# Fitting a helical minibinder to the ribonuclease P protein

This site on the ribonuclease P protein component from Eubacteriales poses a problem of mixed chemistry. Lysines and arginines lie beside exposed backbone, a small hydrophobic patch of β-strand and a helix bearing amide and aromatic side chains. A binder covering such a surface displaces water from many polar groups and has to compensate for that loss. All structures and outcomes described here are computed predictions, and none has been verified by measurement.

Target sequence: MAKTFSLKKANRLRKNRDFQIVYHRGRSQGSPLMALIARKSRYGYRVGFTCGKKVGNSVTRNRARRLMKENFRLMQGRIVGNWDMVFVGRAPIRDADFKAVGQSMEKLLLKAGIFK

Starting minibinder, 92 residues: DENKELAEKALKALDNFKEAIEKKKSKEELLKALKEAAGDVMKAMKSEEMKEIADINLTAIEDKFIDDDYDDDKAELFIDTIDFLKALIKNQ

Predicted complex (target, then binder):
């Protein structure tokens, strides 16, 4: 994978505490396939991808996280500003394809003011 | 009232799970404590938004616990998540 298209380690939420701050302090935007919880940050952007049991078993949840991660990776260049973001898969995502996930994600990022 | 009783039961179950982690109980005992806490926590959440946040946090513990061998590094993560869930219950 070319370096310019990768989702770099520096742009991923990794620490549990950082996820918890987003859950506690972030603002939510919802859609049928997923929710976006986001807050302003000081330096750059970081993203996490999560699913609960309502999405399915571990295989199904891993697929959902991969679909969200791959869509975000391809659209990350459009981010304006500094943000910590968590995407939460919802039950209907188990039946969604790559394109549907991407369309939902784009709409949420526009609604949150993170795109443009 | 019923909401207070549910919250107290969930807080107790989370404390039991935390204690099991601190006492380095077996994987089987930890999974049992996790399952009991997860059920009580979900019942204690008043809104769908709170249930969604609780579900993803409980699922993250379960995934880390089941997919990887348990070790002391995961104990800190689990305890941090337990404390977060307790705060959610107390503050809702």
């Amino acid at each position: 994978m070319a370096k310019t298209f990768s989702l770099k380690k520096a742009n991923r939420l990794r620490k549990n505490r950082d996820f918890q701050i987003v859950y506690h302090r972030g603002r939510s935007q919802g859609s049928p396939l997923m929710a976006l919880i986001a807050r302003k940050s000081r330096y750059g952007y970081r993203v996490g991808f999560t699913c609960g049991k309502k999405v399915g078993n571990s295989v199904t949840r891993n697929r959902a996280r991969r679909l969200m991660k791959e869509n975000f990776r391809l659209m990350q260049g459009r981010i304006v500003g500094n943000w910590d973001m968590v995407f939460v898969g919802r039950a209907p995502i188990r039946d969604a394809d790559f394109k549907a996930v991407g369309q939902s994600m784009e709409k949420l990022l526009l609604k949150a003011g993170i795109f443009k | 009232d019923e909401n207070k009783e549910l919250a107290e039961k969930a807080l107790k179950a989370l404390d039991n799970f935390k204690e099991a982690i601190e006492k380095k109980k077996s994987k089987e005992e930890l999974l049992k404590a996790l399952k009991e806490a997860a059920g009580d926590v979900m019942k204690a959440m008043k809104s769908e938004e709170m249930k969604e946040i609780a579900d993803i946090n409980l699922t993250a513990i379960e995934d880390k616990f089941i997919d990887d061998d348990y070790d002391d590094d995961k104990a800190e993560l689990f305890i941090d998540t337990i404390d977060f869930l307790k705060a959610l219950i107390k503050n809702q």

The binder meets the target with helices 3 and 4. On helix 3, E48, E52, E62 and D63 pair with target K54, R90, K53 and R61, respectively. Binder D55 and T59 hydrogen-bond to the backbone of target K53, while binder I53 and I56 lie against target Y23. From helix 4, L77 and T81 reach target N16, and F84 covers target Q20 and Y23. Each round mutates the current lead, initially this starting design, and is judged against it.

## The face formed by helices 3 and 4

In round 1, the predicted effect of I79A on binding is a reduction. Neither isoleucine nor alanine at this helix 4 position keeps a contact with the target. Elsewhere, binder E48 loses its salt bridge to target K54, with no evident link to the mutation. The isoleucine may support the binder's own fold, but the contacts do not establish a cause. The starting design remains the lead.

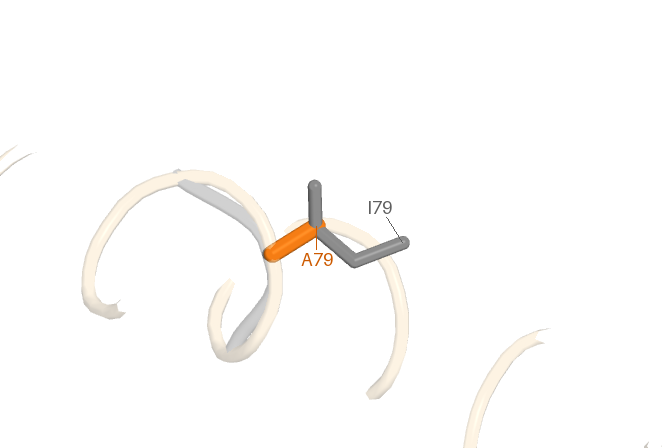
The I79A site, with the old side chain gray and the new one orange; target residues, blue in other close-ups, are too distant to be drawn. These views use one predicted model apiece and draw its polar contacts as dashes; the description keeps to bonds found in a majority of the models.

In round 2, N57F, T59Q and D63Q together are predicted to weaken binding greatly. In the lead, these helix 3 residues do different jobs: N57 grazes target Y23, T59 fits against target G52 and R61 while bonding to the K53 backbone, and D63 pairs with target R61. The variant cannot be placed reliably, so its contacts are unknown. Lengthening a side chain so near the backbone and removing a complementary charge are both plausible costs. None of the mutations is kept.

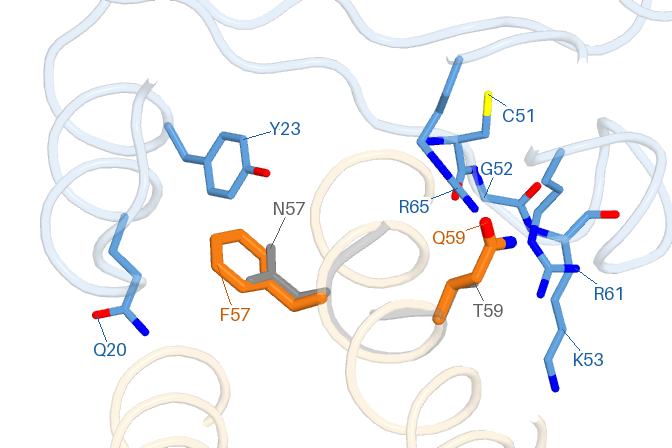
T59Q and N57F, laid onto the earlier design's pose, near target Q20, Y23, G52, K53 and R61.

When introduced alone in round 3, N57Q is predicted to improve binding. Where asparagine only brushes target Y23, glutamine rests against it and hydrogen-bonds to target N16 and Q20. One extra methylene apparently brings the amide within reach of the target's own amides, which can both donate and accept hydrogen bonds. The bridge from binder E48 to target K54 disappears here too, so its loss alone is a poor explanation for round 1. N57Q joins the lead.

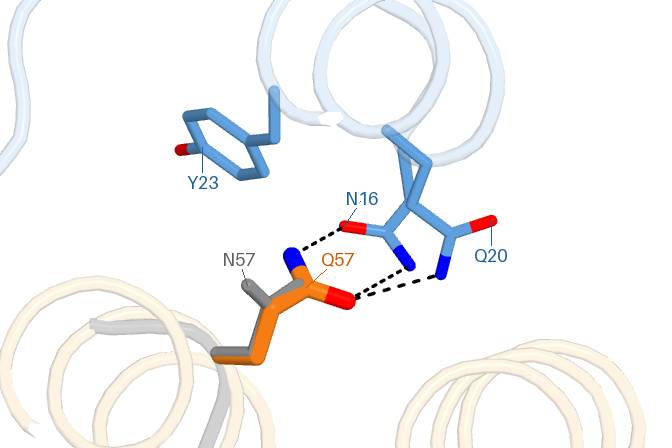
N57Q with target N16, Q20 and Y23.

## Helix 3 and the target's basic residues

If I53F and T59W are made, as in round 4, the binder is expected to bind far worse. In the current lead, I53 touches target Y23, and T59 nestles among target G52, K53 and R61 with its backbone hydrogen bond. No dependable bound arrangement emerges for the variant. Tryptophan probably overfills the threonine's space, and it lacks the hydroxyl, although the phenylalanine may contribute as well. Both are dropped.

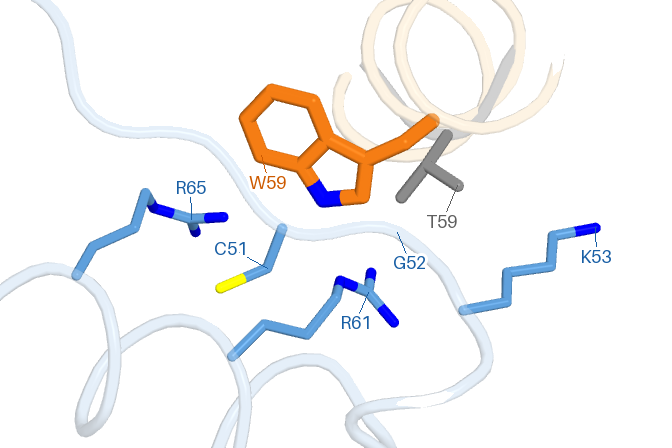
T59W, superimposed on the earlier design's pose, with target C51, G52, K53, R61 and R65.

Round 5 combines E62S, D63L and D80G, and the computed effect on binding is a large reduction. Binder E62 and D63 had formed salt bridges with target K53 and R61, while D80 on helix 4 had only skimmed target Q20. The variant's placement is uncertain, but serine and leucine cannot offset a positive charge, and glycine tends to destabilize a helix. Lost charge pairing is a reasonable inference, though no mutation is isolated. The lead stands.

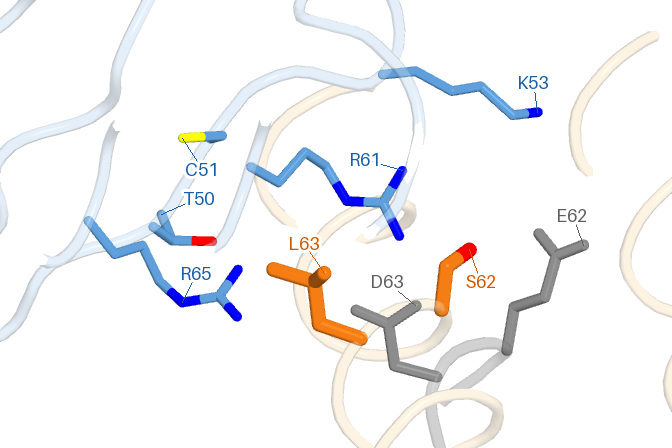
D63L and E62S beside target K53, R61 and R65.

In round 6, E52I with L77Y is predicted to weaken binding sharply. Binder E52 lies against target V88 and pairs with target R90, whereas isoleucine holds neither contact, and binder I56 also slips off target C51. On helix 4, tyrosine meets target N16 as leucine did. The visible losses point toward position 52, where a hydrophobic side chain seems a poor substitute for an acid despite the nearby valine. A cost from the tyrosine cannot be excluded, and neither mutation is retained.

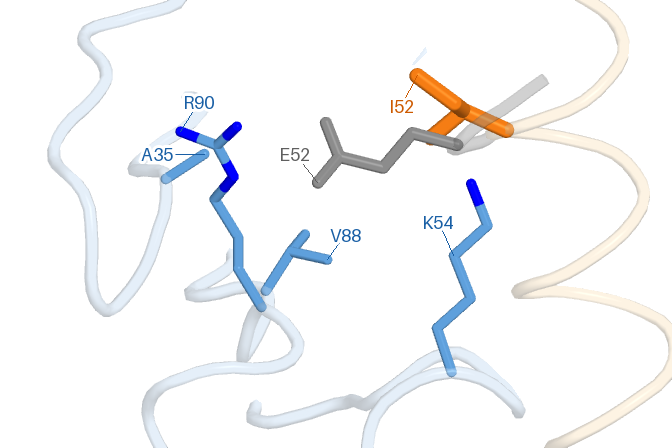
E52I with target A35, K54, V88 and R90.

When introduced together in round 7, D55R, I56W and T59S severely impair modelled binding. In the current lead, D55 and T59 hold the backbone of target K53, and I56 sits among target Y23, T50, C51 and V88. The variant has no trustworthy position on the target. Arginine would bring positive charge toward the target's lysines, tryptophan could crowd the strand surface, and serine gives up threonine's methyl group. Any of these could matter, and all are discarded.

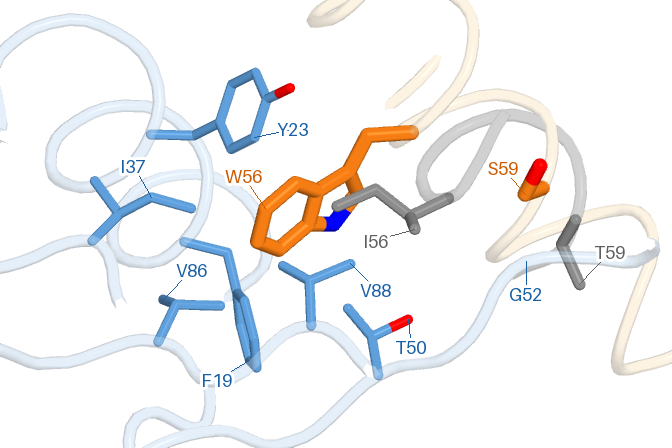
I56W and T59S with target F19, Y23, I37, T50, G52 and V88.

If E48K is made, as in round 8, the binder is predicted to bind worse. E48 has no lasting target contact in the current lead, but lysine places a positive charge close to target R90. Binder E52 loses touch with target V88, and binder I56 with target Y23 and C51, although binder E62 gains packing against target K53. Repulsion is the likely cause, suggesting that charge matters here even without a direct partner. E48 stays.

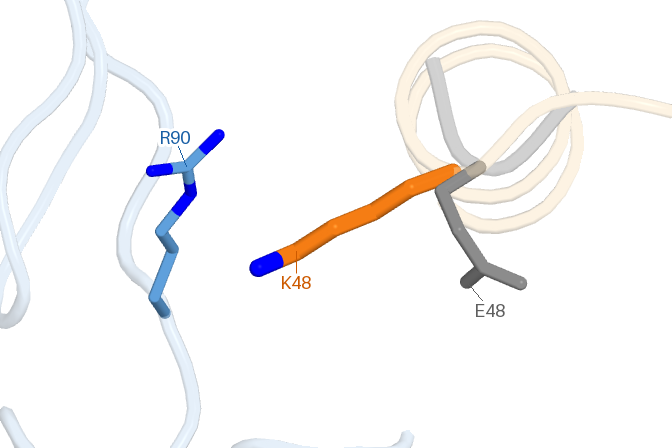
E48K near target R90.

## The strand surface and the helix beside it

Round 9 brings E49I, I56A and N91K, and the predicted effect on binding, judged against the current lead, is an improvement. Binder position 49 trades a hydrogen bond to target S28 for glancing contact with target A35 and I37. Alanine at 56 keeps target T50 but gives up Y23, C51 and V88. At the end of helix 4, K91 just reaches target H24, which the asparagine did not.

Meanwhile, binder D55 settles against target K53 and gains a hydrogen bond to the backbone of target K54, and binder E52 shifts its packing from target V88 to R90. A smaller residue at 56 may let helix 3 seat better along the target backbone, but the credit cannot be assigned to one mutation. All three are carried forward.

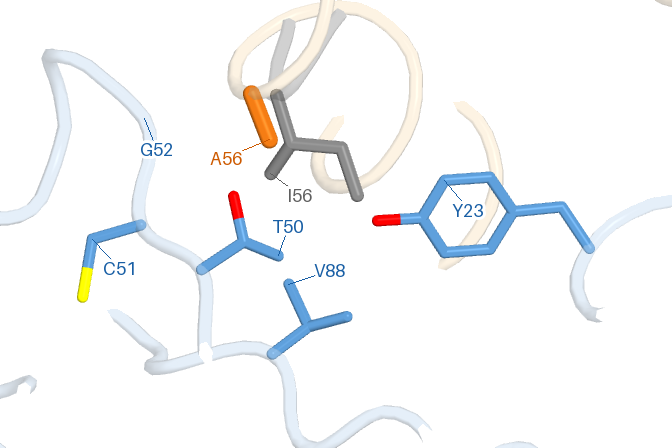
I56A with target Y23, T50, C51, G52 and V88.

In round 10, A56G with E76R has essentially no effect on predicted binding. Alanine's contact with target T50 gives way to faint contacts between glycine and target T50, C51 and G52. Binder position 76 stays clear of the target with either charge. Unless the mutations offset each other, position 56 seems to need little side chain at all. The lead keeps A56 and E76.

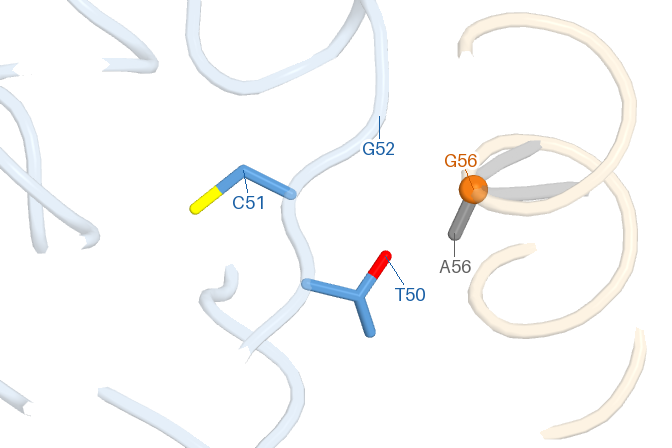
A56G beside target T50, C51 and G52.

When introduced in round 11, E76Q and K91Q leave computed binding about the same. On helix 4, position 76 again has no target partner, and glutamine at 91 brushes target H24 as lightly as lysine does. The lysine's charge therefore seems unlikely to account for the gain in round 9. Neither mutation is adopted.

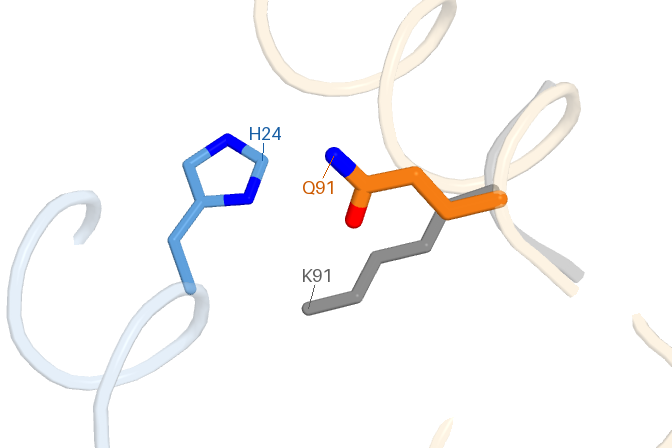
K91Q next to target H24.

If E52N, I53V and F84L are made, as in round 12, the binder is expected to bind worse. Asparagine still lies against target R90 but cannot form the salt bridge. Valine retains target Y23, and leucine retains target Q20, Y23 and H24. Elsewhere, binder Q57 loses its hydrogen bonds to target N16 and Q20, and binder T81 its bond to target N16.

New contacts from binder I49 to target S28 and A35, and from binder D55 to target K54, apparently fail to compensate. The lost charge may matter, and the smaller hydrophobic residues may shift the helices enough to disturb the amide network. The current lead is unchanged.

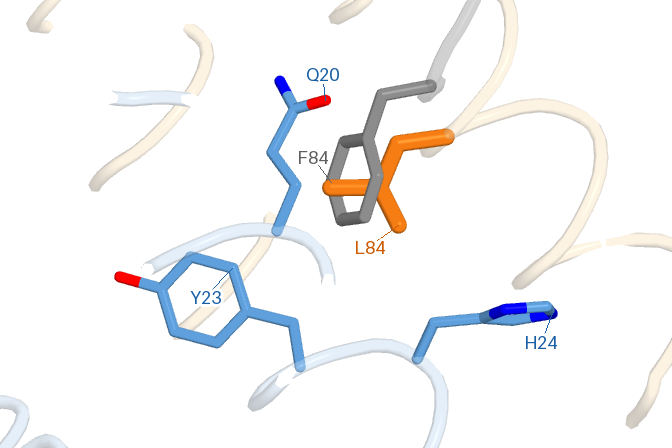
F84L against target Q20, Y23 and H24.

Round 13 pairs E52D with L77M, and the modelled effect on binding is an improvement. Aspartate preserves the packing and salt bridge with target R90 and also pairs with target K54. Methionine takes over leucine's contact with target N16. Binder I49 now meets target S28, binder I53 reaches target I37, and binder D55 moves its packing from target K53 to K54. The shorter acid plausibly holds its charge between the lysine and the arginine, although its share cannot be separated from methionine's. Both mutations enter the lead.

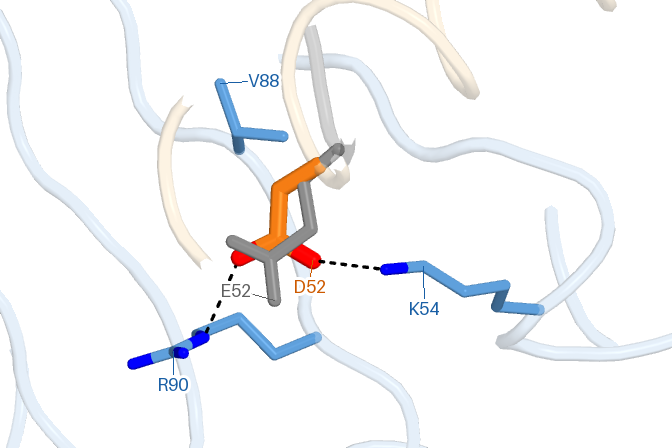
E52D with target K54, V88 and R90.

In round 14, M77L with F84L is predicted to weaken binding. Both helix 4 positions keep their partners, target N16 for 77 and target Q20, Y23 and H24 for 84, and binder I49 gains target A35. The contacts alone do not explain the decline. A flat phenyl ring may suit the tyrosine and histidine better than a branched leucine, which would also fit round 12, but losing methionine could equally contribute. M77 and F84 remain.

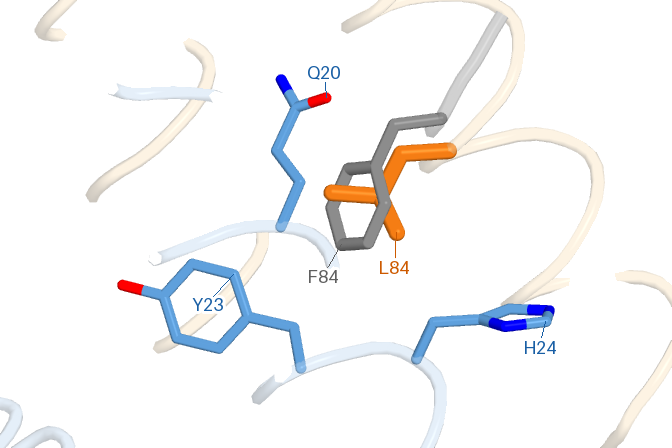
F84L with target Q20, Y23 and H24 alongside.

## The rim of the interface and its surroundings

When introduced in round 15, K51A has no appreciable effect on predicted binding. Lysine and alanine at this helix 3 position both make only marginal contact with target K54. Binder E48 gains a salt bridge to target R90, yet neither that nor the removal of a positive charge brings a net benefit, perhaps because water screens charges at the rim. K51 is retained.

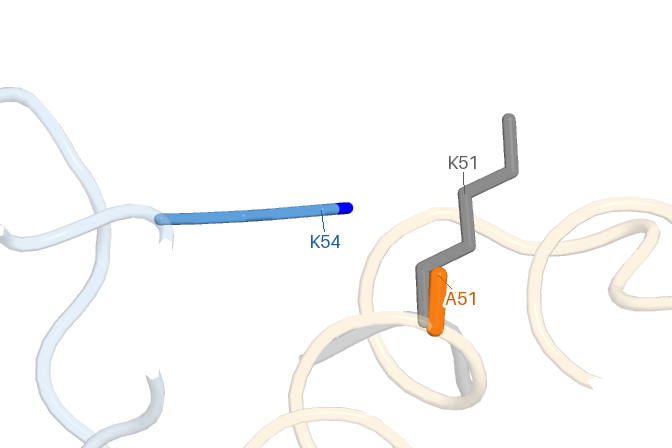
K51A near target K54.

If F65I is made, as in round 16, the binder is expected to bind about equally well. Although this position lies on helix 3, neither side chain engages the target. Binder I49 picks up target A35 with no apparent benefit. Isoleucine presumably fills any structural role of the phenylalanine adequately, and the lead keeps F65.

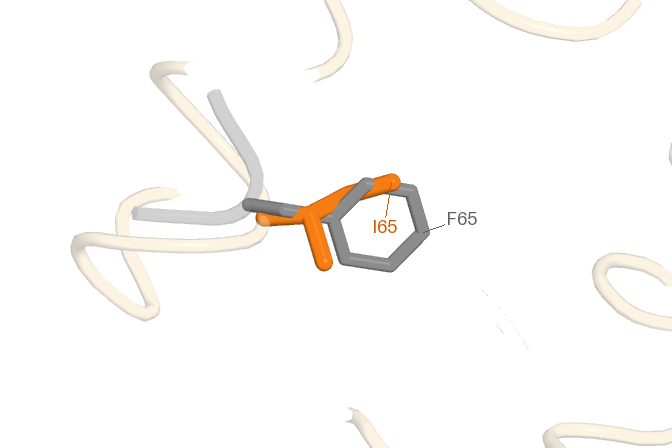
F65I, with no target residue close enough to be drawn.

Round 17 combines E22K, V41T and I66E, and the computed effect on binding is roughly neutral. These positions, on binder helices 1, 2 and 3 respectively, have no persistent target contact before or after. The contrast with E48K suggests that the cost of a new lysine depends on its distance from the target's basic residues, although I66E partly offsets the charge change here. None is carried forward.

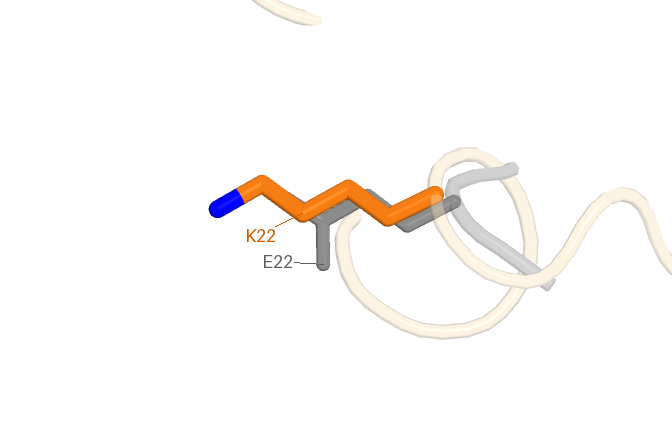
E22K, with no target residue near enough to appear.

In round 18, D67A is predicted to leave binding much as it is. Neither aspartate nor alanine at this helix 3 position holds a target contact. Acidic residues thus appear to help through specific pairings more than through overall negative charge. The lead keeps D67.

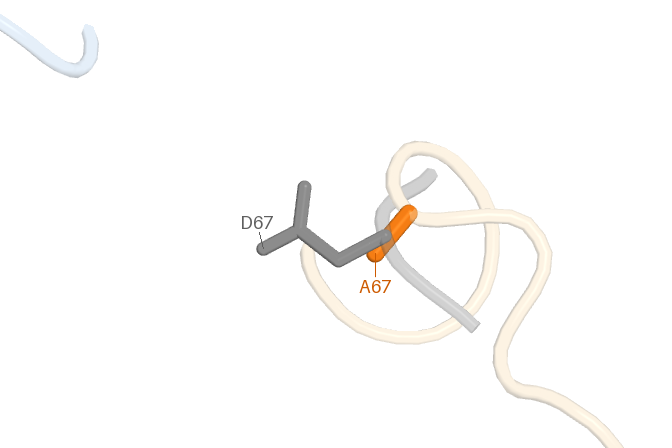
D67A, with no target residue within drawing distance.

## The interface as a whole

The best design overall is the lead from round 13, which carries E49I, E52D, I56A, N57Q, L77M and N91K. It is predicted to bind far better than the starting design, and its interface is modelled with confidence.

Final sequence: DENKELAEKALKALDNFKEAIEKKKSKEELLKALKEAAGDVMKAMKSEIMKDIADAQLTAIEDKFIDDDYDDDKAEMFIDTIDFLKALIKKQ

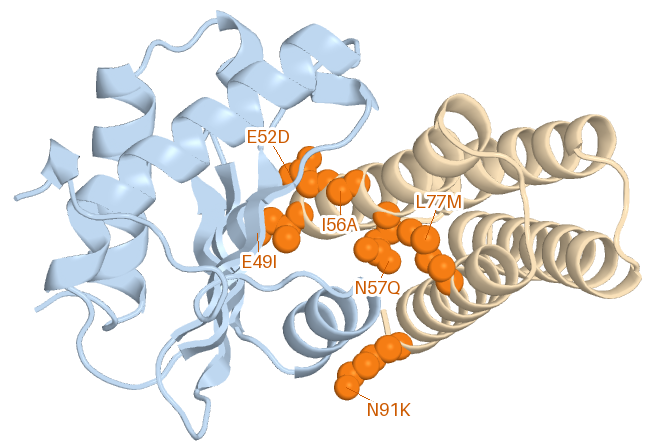
The whole final complex, with the target pale blue, the binder pale orange and the side chains that differ from the start as orange spheres.

The predictions favor a binder whose helix 3 places acids directly opposite the target's basic residues: aspartate at 52 for target K54 and R90, glutamate at 62 for target K53, and aspartate at 63 for target R61. Between them, compact polar residues, D55 and T59, hydrogen-bond to the target backbone around K53 and K54. A small residue at binder position 56 appears to suit the surface at target T50 and C51, while isoleucines at 49 and 53 cover target S28, Y23 and I37.

Toward the target's amide-bearing helix, the predictions favor glutamine at binder position 57, the only gain traced to a single mutation. It shares target N16 and Q20 with binder T81. Methionine at 77 and phenylalanine at 84 complete that side, though the evidence for each comes from combined mutations.

The predictions disfavor positive charge near target R90 and trimming binder I79 to alanine. Combinations that remove the paired acids or put bulky side chains at binder positions 56 and 59 also fare poorly. Binder positions 22, 41, 51, 65, 66, 67, 76 and 91 tolerate the substitutions tried, and look like the safest places to adjust other properties while preserving predicted binding.